# Nanobody replacements at the surface of a metallopeptidase family protein

The target is a metallopeptidase family protein from the Bacteroidota/Chlorobiota group, or possibly one domain of it: MAQQRGHIELTRDAFEEIAQDAYDALPDDFHDTIDNVYIVVEDYPSEETQKKMRVSREGLLGLYEGVPLTQRGTWYGSTPVLPDRITLYQKNIEAVCRDEDELELRIMEVLFHELGHYFGMDEKQVRAAMKKFM

The starting binder is a 121-residue nanobody: QVQLVESGGGLVQAGGSLRLSCAASGFTLSIYDSYWYRQAPGKEREWVAAIYVIPDAIRYADSVKGRFTISRDNAKNTVYLQMNSLKPEDTAVYYCNVLATSPYGAIVAYWGQGTQVTVSA

Predicted structure:
Amino acid sequence: MAQQRGHIELTRDAFEEIAQDAYDALPDDFHDTIDNVYIVVEDYPSEETQKKMRVSREGLLGLYEGVPLTQRGTWYGSTPVLPDRITLYQKNIEAVCRDEDELELRIMEVLFHELGHYFGMDEKQVRAAMKKFM
Amino acid sequence: QVQLVESGGGLVQAGGSLRLSCAASGFTLSIYDSYWYRQAPGKEREWVAAIYVIPDAIRYADSVKGRFTISRDNAKNTVYLQMNSLKPEDTAVYYCNVLATSPYGAIVAYWGQGTQVTVSA
């Protein structure tokens, strides 16, 4: 009965460990071609992010910030670009998960979505690829 | 514009049935996981049911298993919750929730405004 009403709540360290496992479980193609993307974990999106994305504090689970791969290699040459990042919003992801297995799966889905769009896939392509590998 | 609209709530006597609907516009439901939650006055929002797309699966909270059925009609872009054998403790505002990608590539939890279900003794 108590488990039916709760959702998972982890320490930051435990959450980050599962997020790393989820990232490692993604297809090798994602790992082999991404040099400057890193994962950041925050509790909730900032007020600025909430306004920009038109979401409540509790509504945003993940966010990619950077230049998609399909837009790279233009006339700007070899000048270093800013690293891309994926932010996971820990409290919001936990709120929709009952246990660690569901949490890992949900984080994998968030990461797969954000990285798929980095590679220029549309939503149908991302979901089809995800279903094939997961 | 992305919108989820719940409907089908109402007042029903214990033992009765209701069917809730969650109609989506602005995105395609069939490629995303869908959830039903409920919140009784003075209590935390609790998960009720889920229909997952990856992997294909349906799950229920133990308190409703065998009484409630979640389903989706892709042609109508609508998720349903069939509630049978209703009890007074099922009284709550019921919310539909979808985790979907925004136009900016973020994963967002979309929530409807809710529909009231009241089960009288």
């Amino acid at each position: 009965m108590a488990q039916q009403r709760g959702h998972i709540e982890l320490t930051r360290d435990a959450f980050e460990e599962i997020a790393q496992d989820a990232y490692d479980a993604l297809p090798d193609d994602f790992h082999d071609t991404i040099d400057n993307v890193y994962i950041v974990v925050e509790d909730y999106p900032s007020e600025e992010t909430q306004k920009k994305m038109r979401v409540s504090r509790e509504g945003l689970l993940g966010l990619y910030e950077g230049v998609p791969l399909t837009q790279r290699g233009t006339w700007y040459g070899s000048t270093p670009v800013l690293p891309d990042r994926i932010t996971l919003y820990q409290k919001n992801i936990e709120a929709v998960c009952r246990d660690e297995d569901e949490l890992e799966l949900r984080i994998m889905e968030v990461l797969f979505h954000e990285l798929g769009h980095y590679f220029g896939m549309d939503e149908k392509q991302v979901r089809a690829a995800m279903k094939k590998f997961m | 514009q992305v919108q989820l609209v719940e409907s089908g709530g109402g007042l029903v006597q214990a033992g009765g049935s209701l069917r809730l609907s969650c109609a989506a516009s602005g995105f395609t439901l069939s490629i995303y996981d869908s959830y039903w939650y409920r919140q009784a006055p003075g209590k935390e929002r609790e998960w009720v049911a889920a229909i997952y797309v990856i992997p294909d699966a349906i799950r229920y909270a133990d308190s409703v298993k065998g009484r409630f059925t979640i389903s989706r009609d892709n042609a109508k872009n609508t998720v349903y919750l069939q509630m049978n054998s209703l009890k007074p403790e099922d009284t709550a505002v019921y919310y539909c929730n979808v985790l979907a990608t925004s136009p900016y590539g973020a994963i967002v939890a979309y929530w409807g405004q809710g529909t009231q279900v009241t089960v009288s003794a």

Residues are numbered sequentially along each chain, without an antibody scheme. All structures and effects on binding described here come from computational prediction, not from laboratory measurement.

The site combines a target stretch running from M53 to L63 with helices bearing R106, H113, E123 and K131. The binder's CDR3 forms backbone hydrogen bonds along that stretch, while CDR1 and CDR2 meet the helices. Each design is made from, and compared with, the best one so far, called the template.

## 1. I31H and T101Y

What verdict would you give I31H with T101Y?

Unfavourable; predicted binding goes down. In the template, binder I31 rests against target R127, and binder T101 hydrogen-bonds to target E123. Tyrosine may be too bulky here, but the design yields no reliable pose, and neither replacement can be blamed alone.

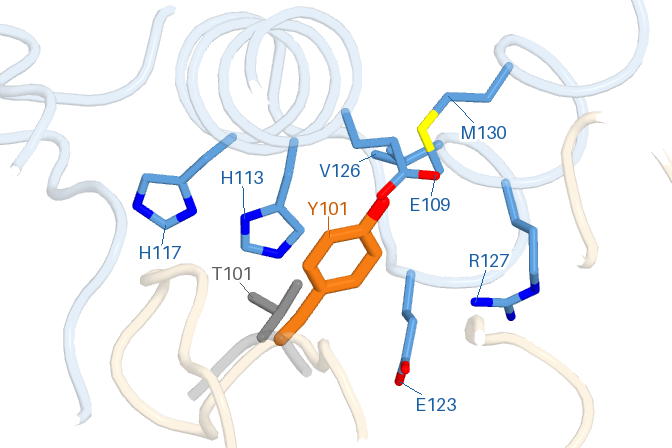
T101Y near target H113, E123 and R127, with the old side chain gray, the new one orange and target residues blue. Only one of the repeated predictions is pictured each time, with dashes for its possible hydrogen bonds; only those that persist from model to model count as bonds in the text.

## 2. A106L and I107F

Are A106L and I107F good or bad news for binding?

Good news: predicted binding rises. Binder L106 settles against target M53 and L60, which alanine only grazed. Binder F107 keeps isoleucine's contacts with target L61, V110 and H113 and adds E109, though hydrogen bonds to G62 and E114 disappear. Fuller hydrophobic packing probably outweighs those losses. Both replacements enter the template.

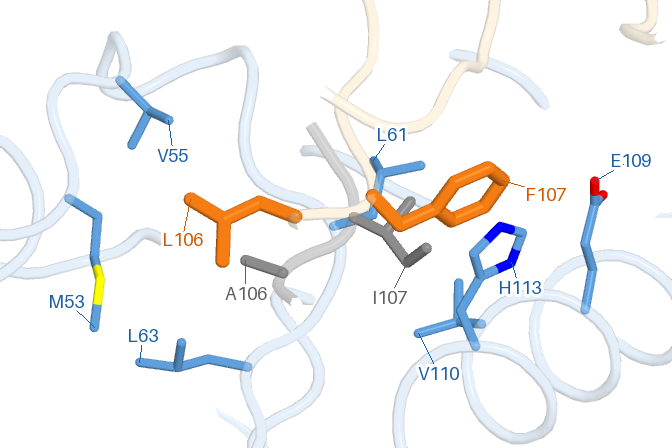
I107F and A106L among target M53, L61, V110 and H113.

## 3. I54K

How does I54K alter the interaction with the target?

The modelled interaction is diminished. Binder I54 lies against target M130 and K131, whereas the lysine design cannot be placed with confidence. A positive charge likely suits neither the greasy methionine nor the neighbouring lysine. The template keeps I54.

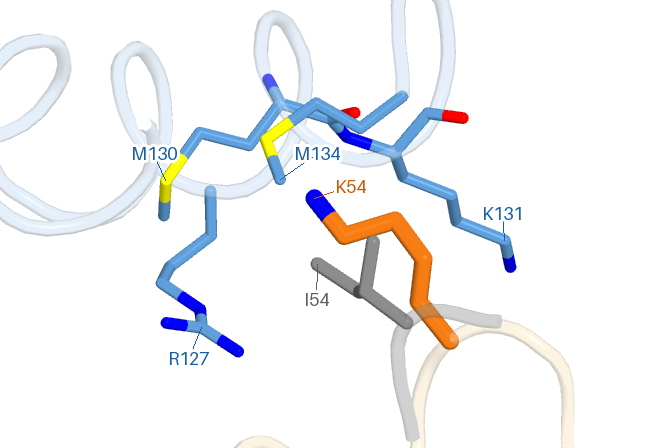
I54K beside target R127, M130, K131 and M134.

## 4. L99V and Y104G

What do L99V and Y104G do to binding?

They leave predicted binding about the same. Binder V99 reaches target L61, V96 and R106, as leucine does, while G104 gives up tyrosine's contact with target R54. That ring appears dispensable, but neither replacement is carried forward.

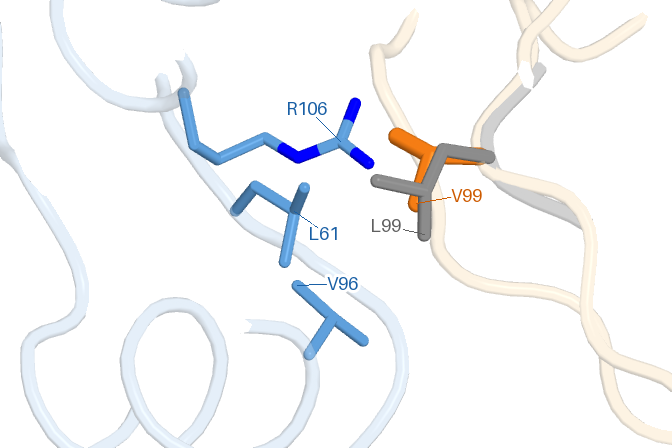
L99V with target L61, V96 and R106.

## 5. N97F and A109R

Do N97F and A109R improve complementarity at the interface?

No, computed binding worsens. Binder N97 only brushes target V96, while binder A109 sits against target G59 and L61. The larger side chains might crowd this area, but there is no dependable pose to confirm it. The template stands.

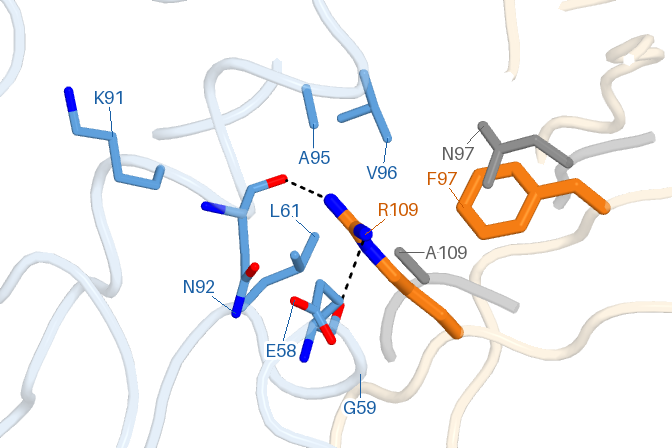
A109R and N97F near target G59, L61 and V96.

## 6. Y52F and G105A

Where do Y52F and G105A belong: stronger binder, weaker binder or no change?

A much weaker binder is predicted, with no trustworthy pose. Phenylalanine lacks the hydroxyl through which binder Y52 bonds to target E102. Binder G105 makes a backbone hydrogen bond to target H117, and an added methyl could clash or distort the loop. Either replacement could be responsible, and both are dropped.

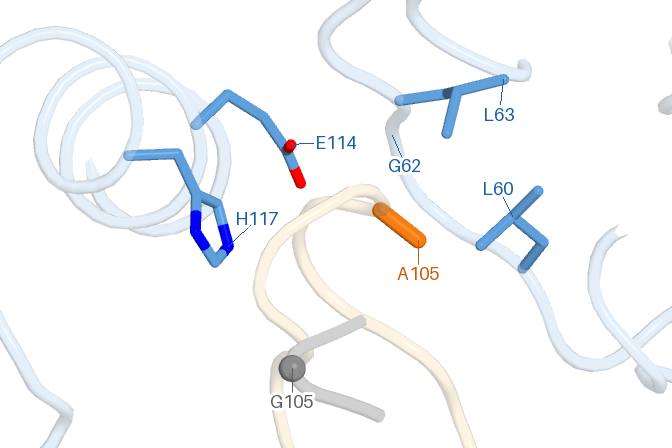
G105A, laid onto the template's pose, near target L63, E114 and H117.

## 7. Y35V and L99E

What is your verdict on Y35V with L99E?

Unfavourable; expected binding falls. Binder V35 loses tyrosine's hydrogen bond to target R106. Binder E99 still touches target L61 and V96 but no longer R106. Placing a charge against nonpolar residues is a plausible cost, though it is not tested alone. The template is unchanged.

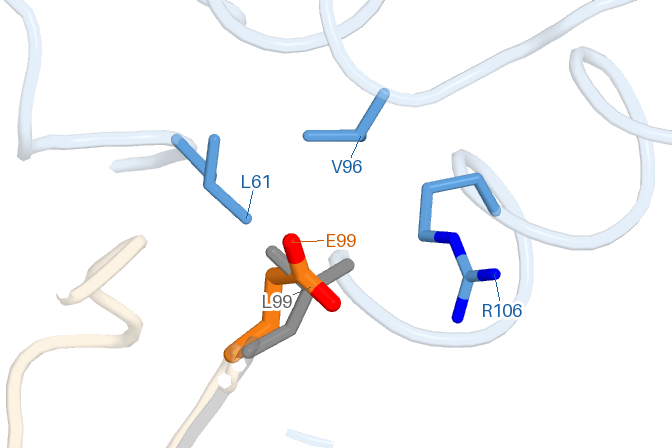
L99E beside target L61, V96 and R106.

## 8. Y52S and A109I

Are Y52S and A109I good or bad news for binding?

Neither: predicted binding is roughly level, and the template stays. Binder S52 loses the hydrogen bond to target E102, which gains a salt bridge with binder R59. Binder I109 keeps the backbone bond to target G59 and touches L61 and N92. The Y52 bond seems replaceable, which shifts suspicion in design 6 toward G105A.

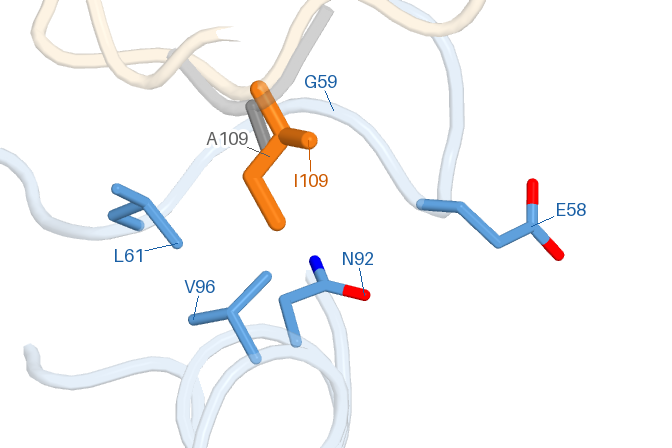
A109I among target G59, L61, N92 and V96.

## 9. I54K and L99V

How do I54K and L99V together alter the interaction?

The predicted interaction is greatly diminished, so both are discarded. In the template, binder I54 meets target M130 and K131, and binder L99 meets target L61, V96 and R106; the new pose is uncertain. Designs 3 and 4 point to lysine as the main liability, although the contacts do not explain the larger drop.

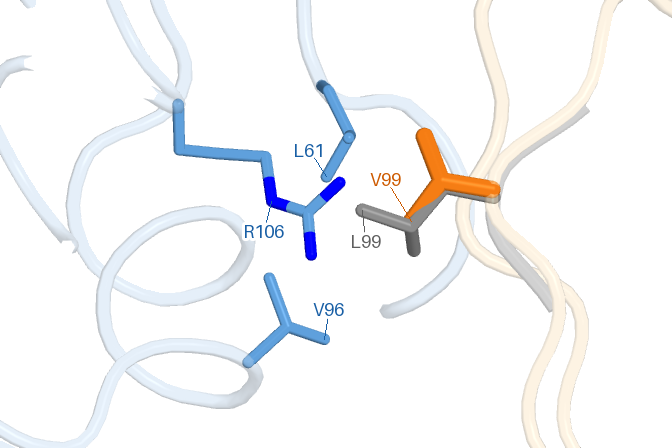
L99V near target L61, V96 and R106.

## 10. Y35M

What does Y35M do to binding?

It greatly enhances predicted binding. Binder Y35 hydrogen-bonds to target R106, which methionine hardly reaches. Elsewhere, target K131 gains a hydrogen bond with the backbone of binder V53 and a salt bridge with binder D56. The local contacts do not explain the gain, but a flexible side chain may let CDR2 seat better. This design becomes the template.

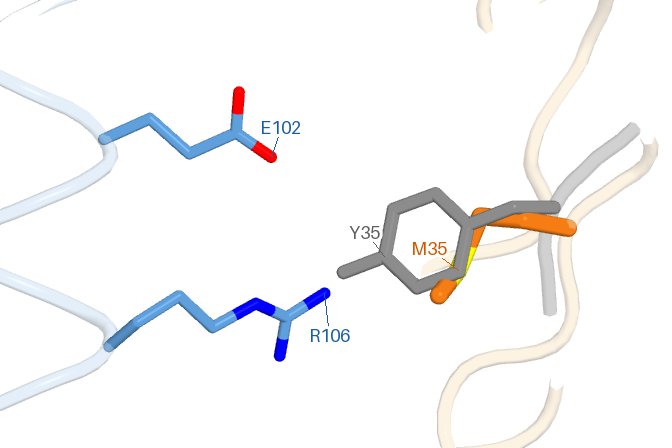
Y35M with target E102 and R106.

## 11. F107T

Does F107T improve complementarity at the interface?

No, modelled binding worsens sharply. Binder T107 retains contact with target L61 and V110 and hydrogen-bonds to H113 and E114, but loses the ring's packing against E109 and H113. The CDR2 bonds to target K131 also vanish. New polar bonds apparently cannot repay the loss of a large hydrophobic surface, and F107 stays.

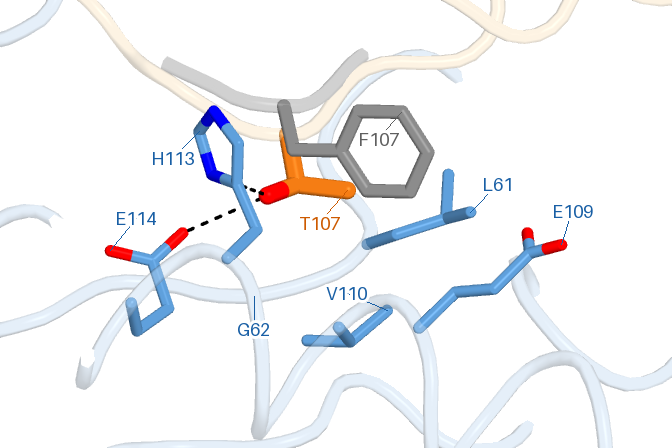
F107T among target L61, V110, H113 and E114.

## 12. T101A and A109R

Do T101A and A109R make a stronger binder, a weaker binder or no difference?

A far weaker binder is expected. Binder A101 loses threonine's hydrogen bonds to target H113 and E123. Binder R109 keeps the backbone bond to target G59 but shifts its packing from L61 to G59 and V96. Both designs containing R109 fare poorly, yet neither isolates it, and the lost bonds may matter too. The template holds.

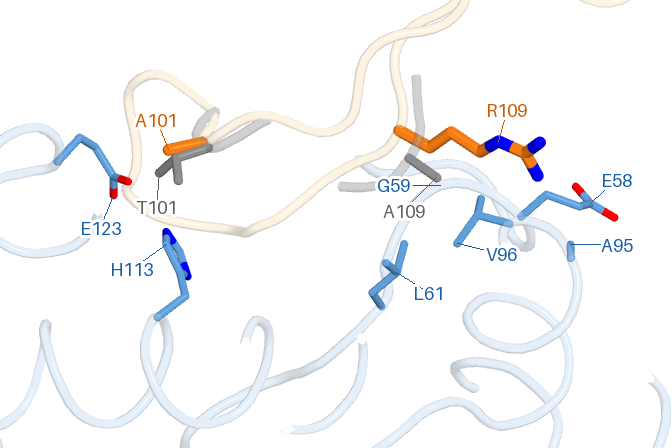
A109R and T101A with target G59, V96, H113 and E123.

## 13. N97I and A100G

What verdict would you give N97I with A100G?

Favourable; computed binding goes up, and both join the template. Binder I97 skims target V96 just as asparagine does, and position 100 has no persistent contact before or after. Elsewhere, binder Y104 engages target R54 and binder I31 regains packing against target R127, while binder L99 and T101 lose some contacts. The benefit may be indirect, through the shape of CDR3.

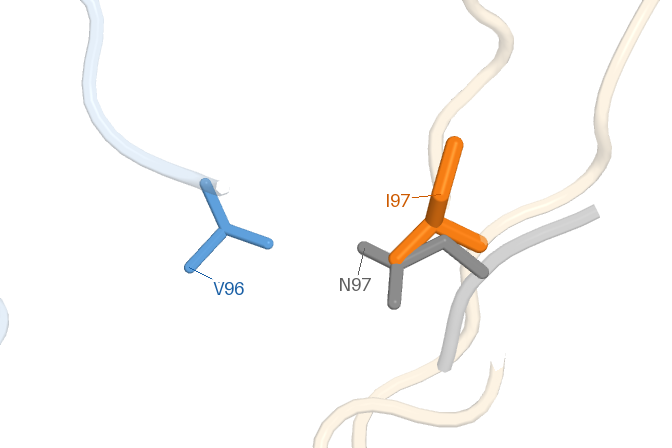
N97I beside target V96.

## 14. Y32G and I54F

Are Y32G and I54F good or bad news for binding?

Bad news: predicted binding suffers. Binder G32 loses tyrosine's hydrogen bond to target E123 and its packing against R127. Binder F54 touches target M130, K131 and M134, as isoleucine does, so the missing tyrosine is the likelier cause. Neither replacement is kept.

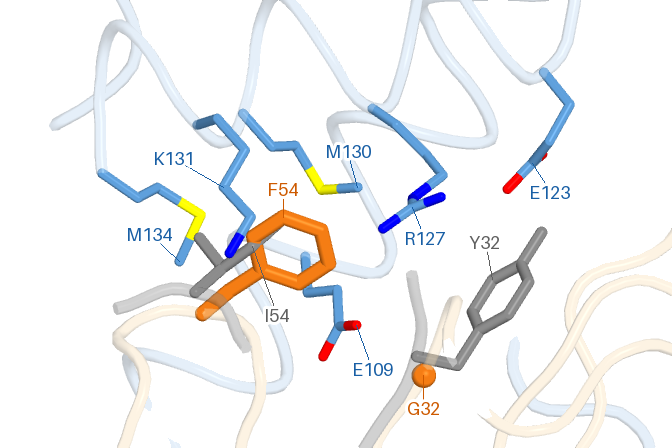
I54F and Y32G near target E123, R127, M130, K131 and M134.

## 15. L99D and L106T

How do L99D and L106T alter the interaction?

The computed interaction is severely diminished. Binder D99 trades packing against target R106 for a salt bridge, but sits near the like charge of target E109. Binder T106 leaves target M53 and L60 for L63. Repulsion and lost hydrophobic contact may both contribute, and the template keeps both leucines.

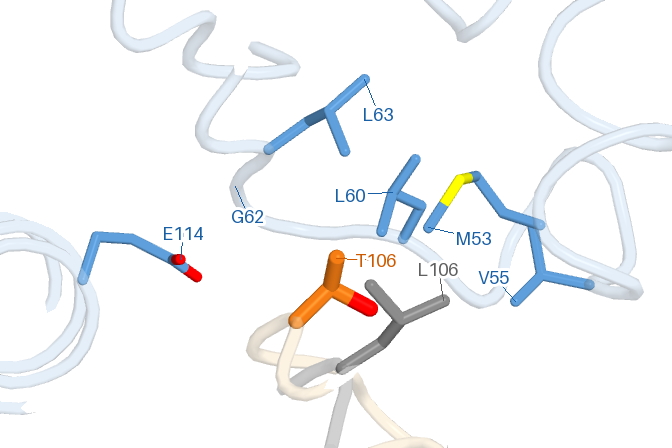
L106T among target M53, L60 and L63.

## 16. Y104I

What does Y104I do to binding?

It leaves expected binding essentially unchanged. Binder Y104 lies against target R54 and hydrogen-bonds to it, whereas isoleucine merely grazes target M53. As in design 4, that arginine contact seems to add little. The template remains as it is.

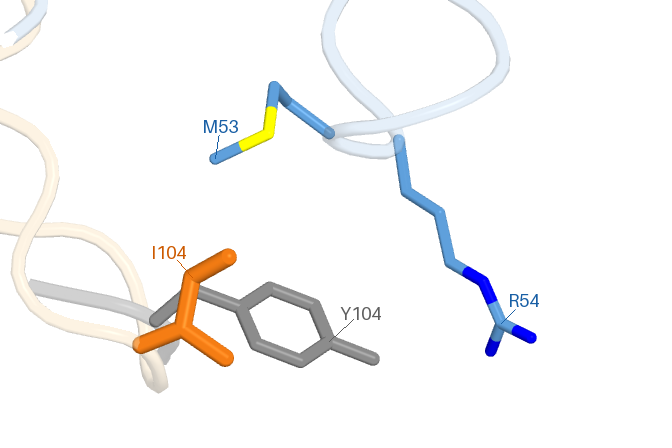
Y104I beside target M53 and R54.

## 17. I54L and Y104E

Do I54L and Y104E improve complementarity at the interface?

No, predicted binding is about the same. Binder L54 keeps contact with target M130 and K131 and exchanges M134 for E109. Binder E104 loses the hydrogen bond to target R54 and makes only glancing contact. A similar hydrophobe at 54 and a charge at 104 appear tolerable, but neither is adopted.

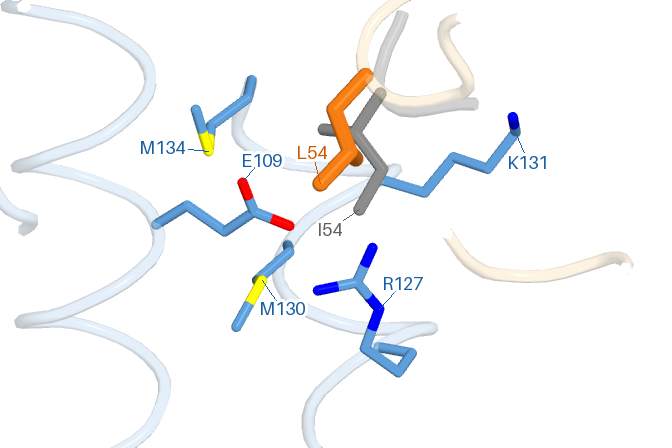
I54L with target E109, M130, K131 and M134.

## The resulting binder and what the target wants

Design 13 is the best overall. It carries Y35M, N97I, A100G, A106L and I107F, and is predicted to bind far better than the starting nanobody.

Its sequence is: QVQLVESGGGLVQAGGSLRLSCAASGFTLSIYDSMWYRQAPGKEREWVAAIYVIPDAIRYADSVKGRFTISRDNAKNTVYLQMNSLKPEDTAVYYCIVLGTSPYGLFVAYWGQGTQVTVSA

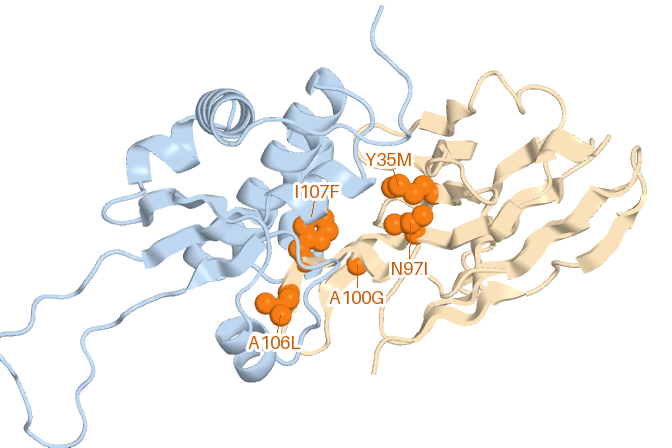
The whole final complex, with the target pale blue, the binder pale orange and side chains that differ from the start as orange spheres.

The predictions favour a CDR3 whose backbone pairs with target G59 and L61 and whose large hydrophobic side chains cover the surface nearby. Binder F107, against target L61, E109, V110 and H113, has the clearest support. Binder L106, against target M53 and L60, is favoured too, though tested only alongside other replacements.

Along the helices, the predictions favour a hydrophobe at binder position 54, facing target M130 and K131, and probably binder Y32, facing target E123 and R127. The best design also pairs binder D33 with target R106, and binder D56 with target K131. Residues with little direct contact count as well: methionine is strongly preferred to tyrosine at binder position 35, and I97 with G100 helps as a pair. Binder position 104 accepts very different side chains.

The predictions argue directly against lysine at binder position 54 and threonine at 107. Less certainly, since the evidence comes from paired replacements, they disfavour acids at 99, arginine at 109, and giving up T101 or G105. On this target, an added hydrogen bond or salt bridge is not expected to make up for lost hydrophobic packing.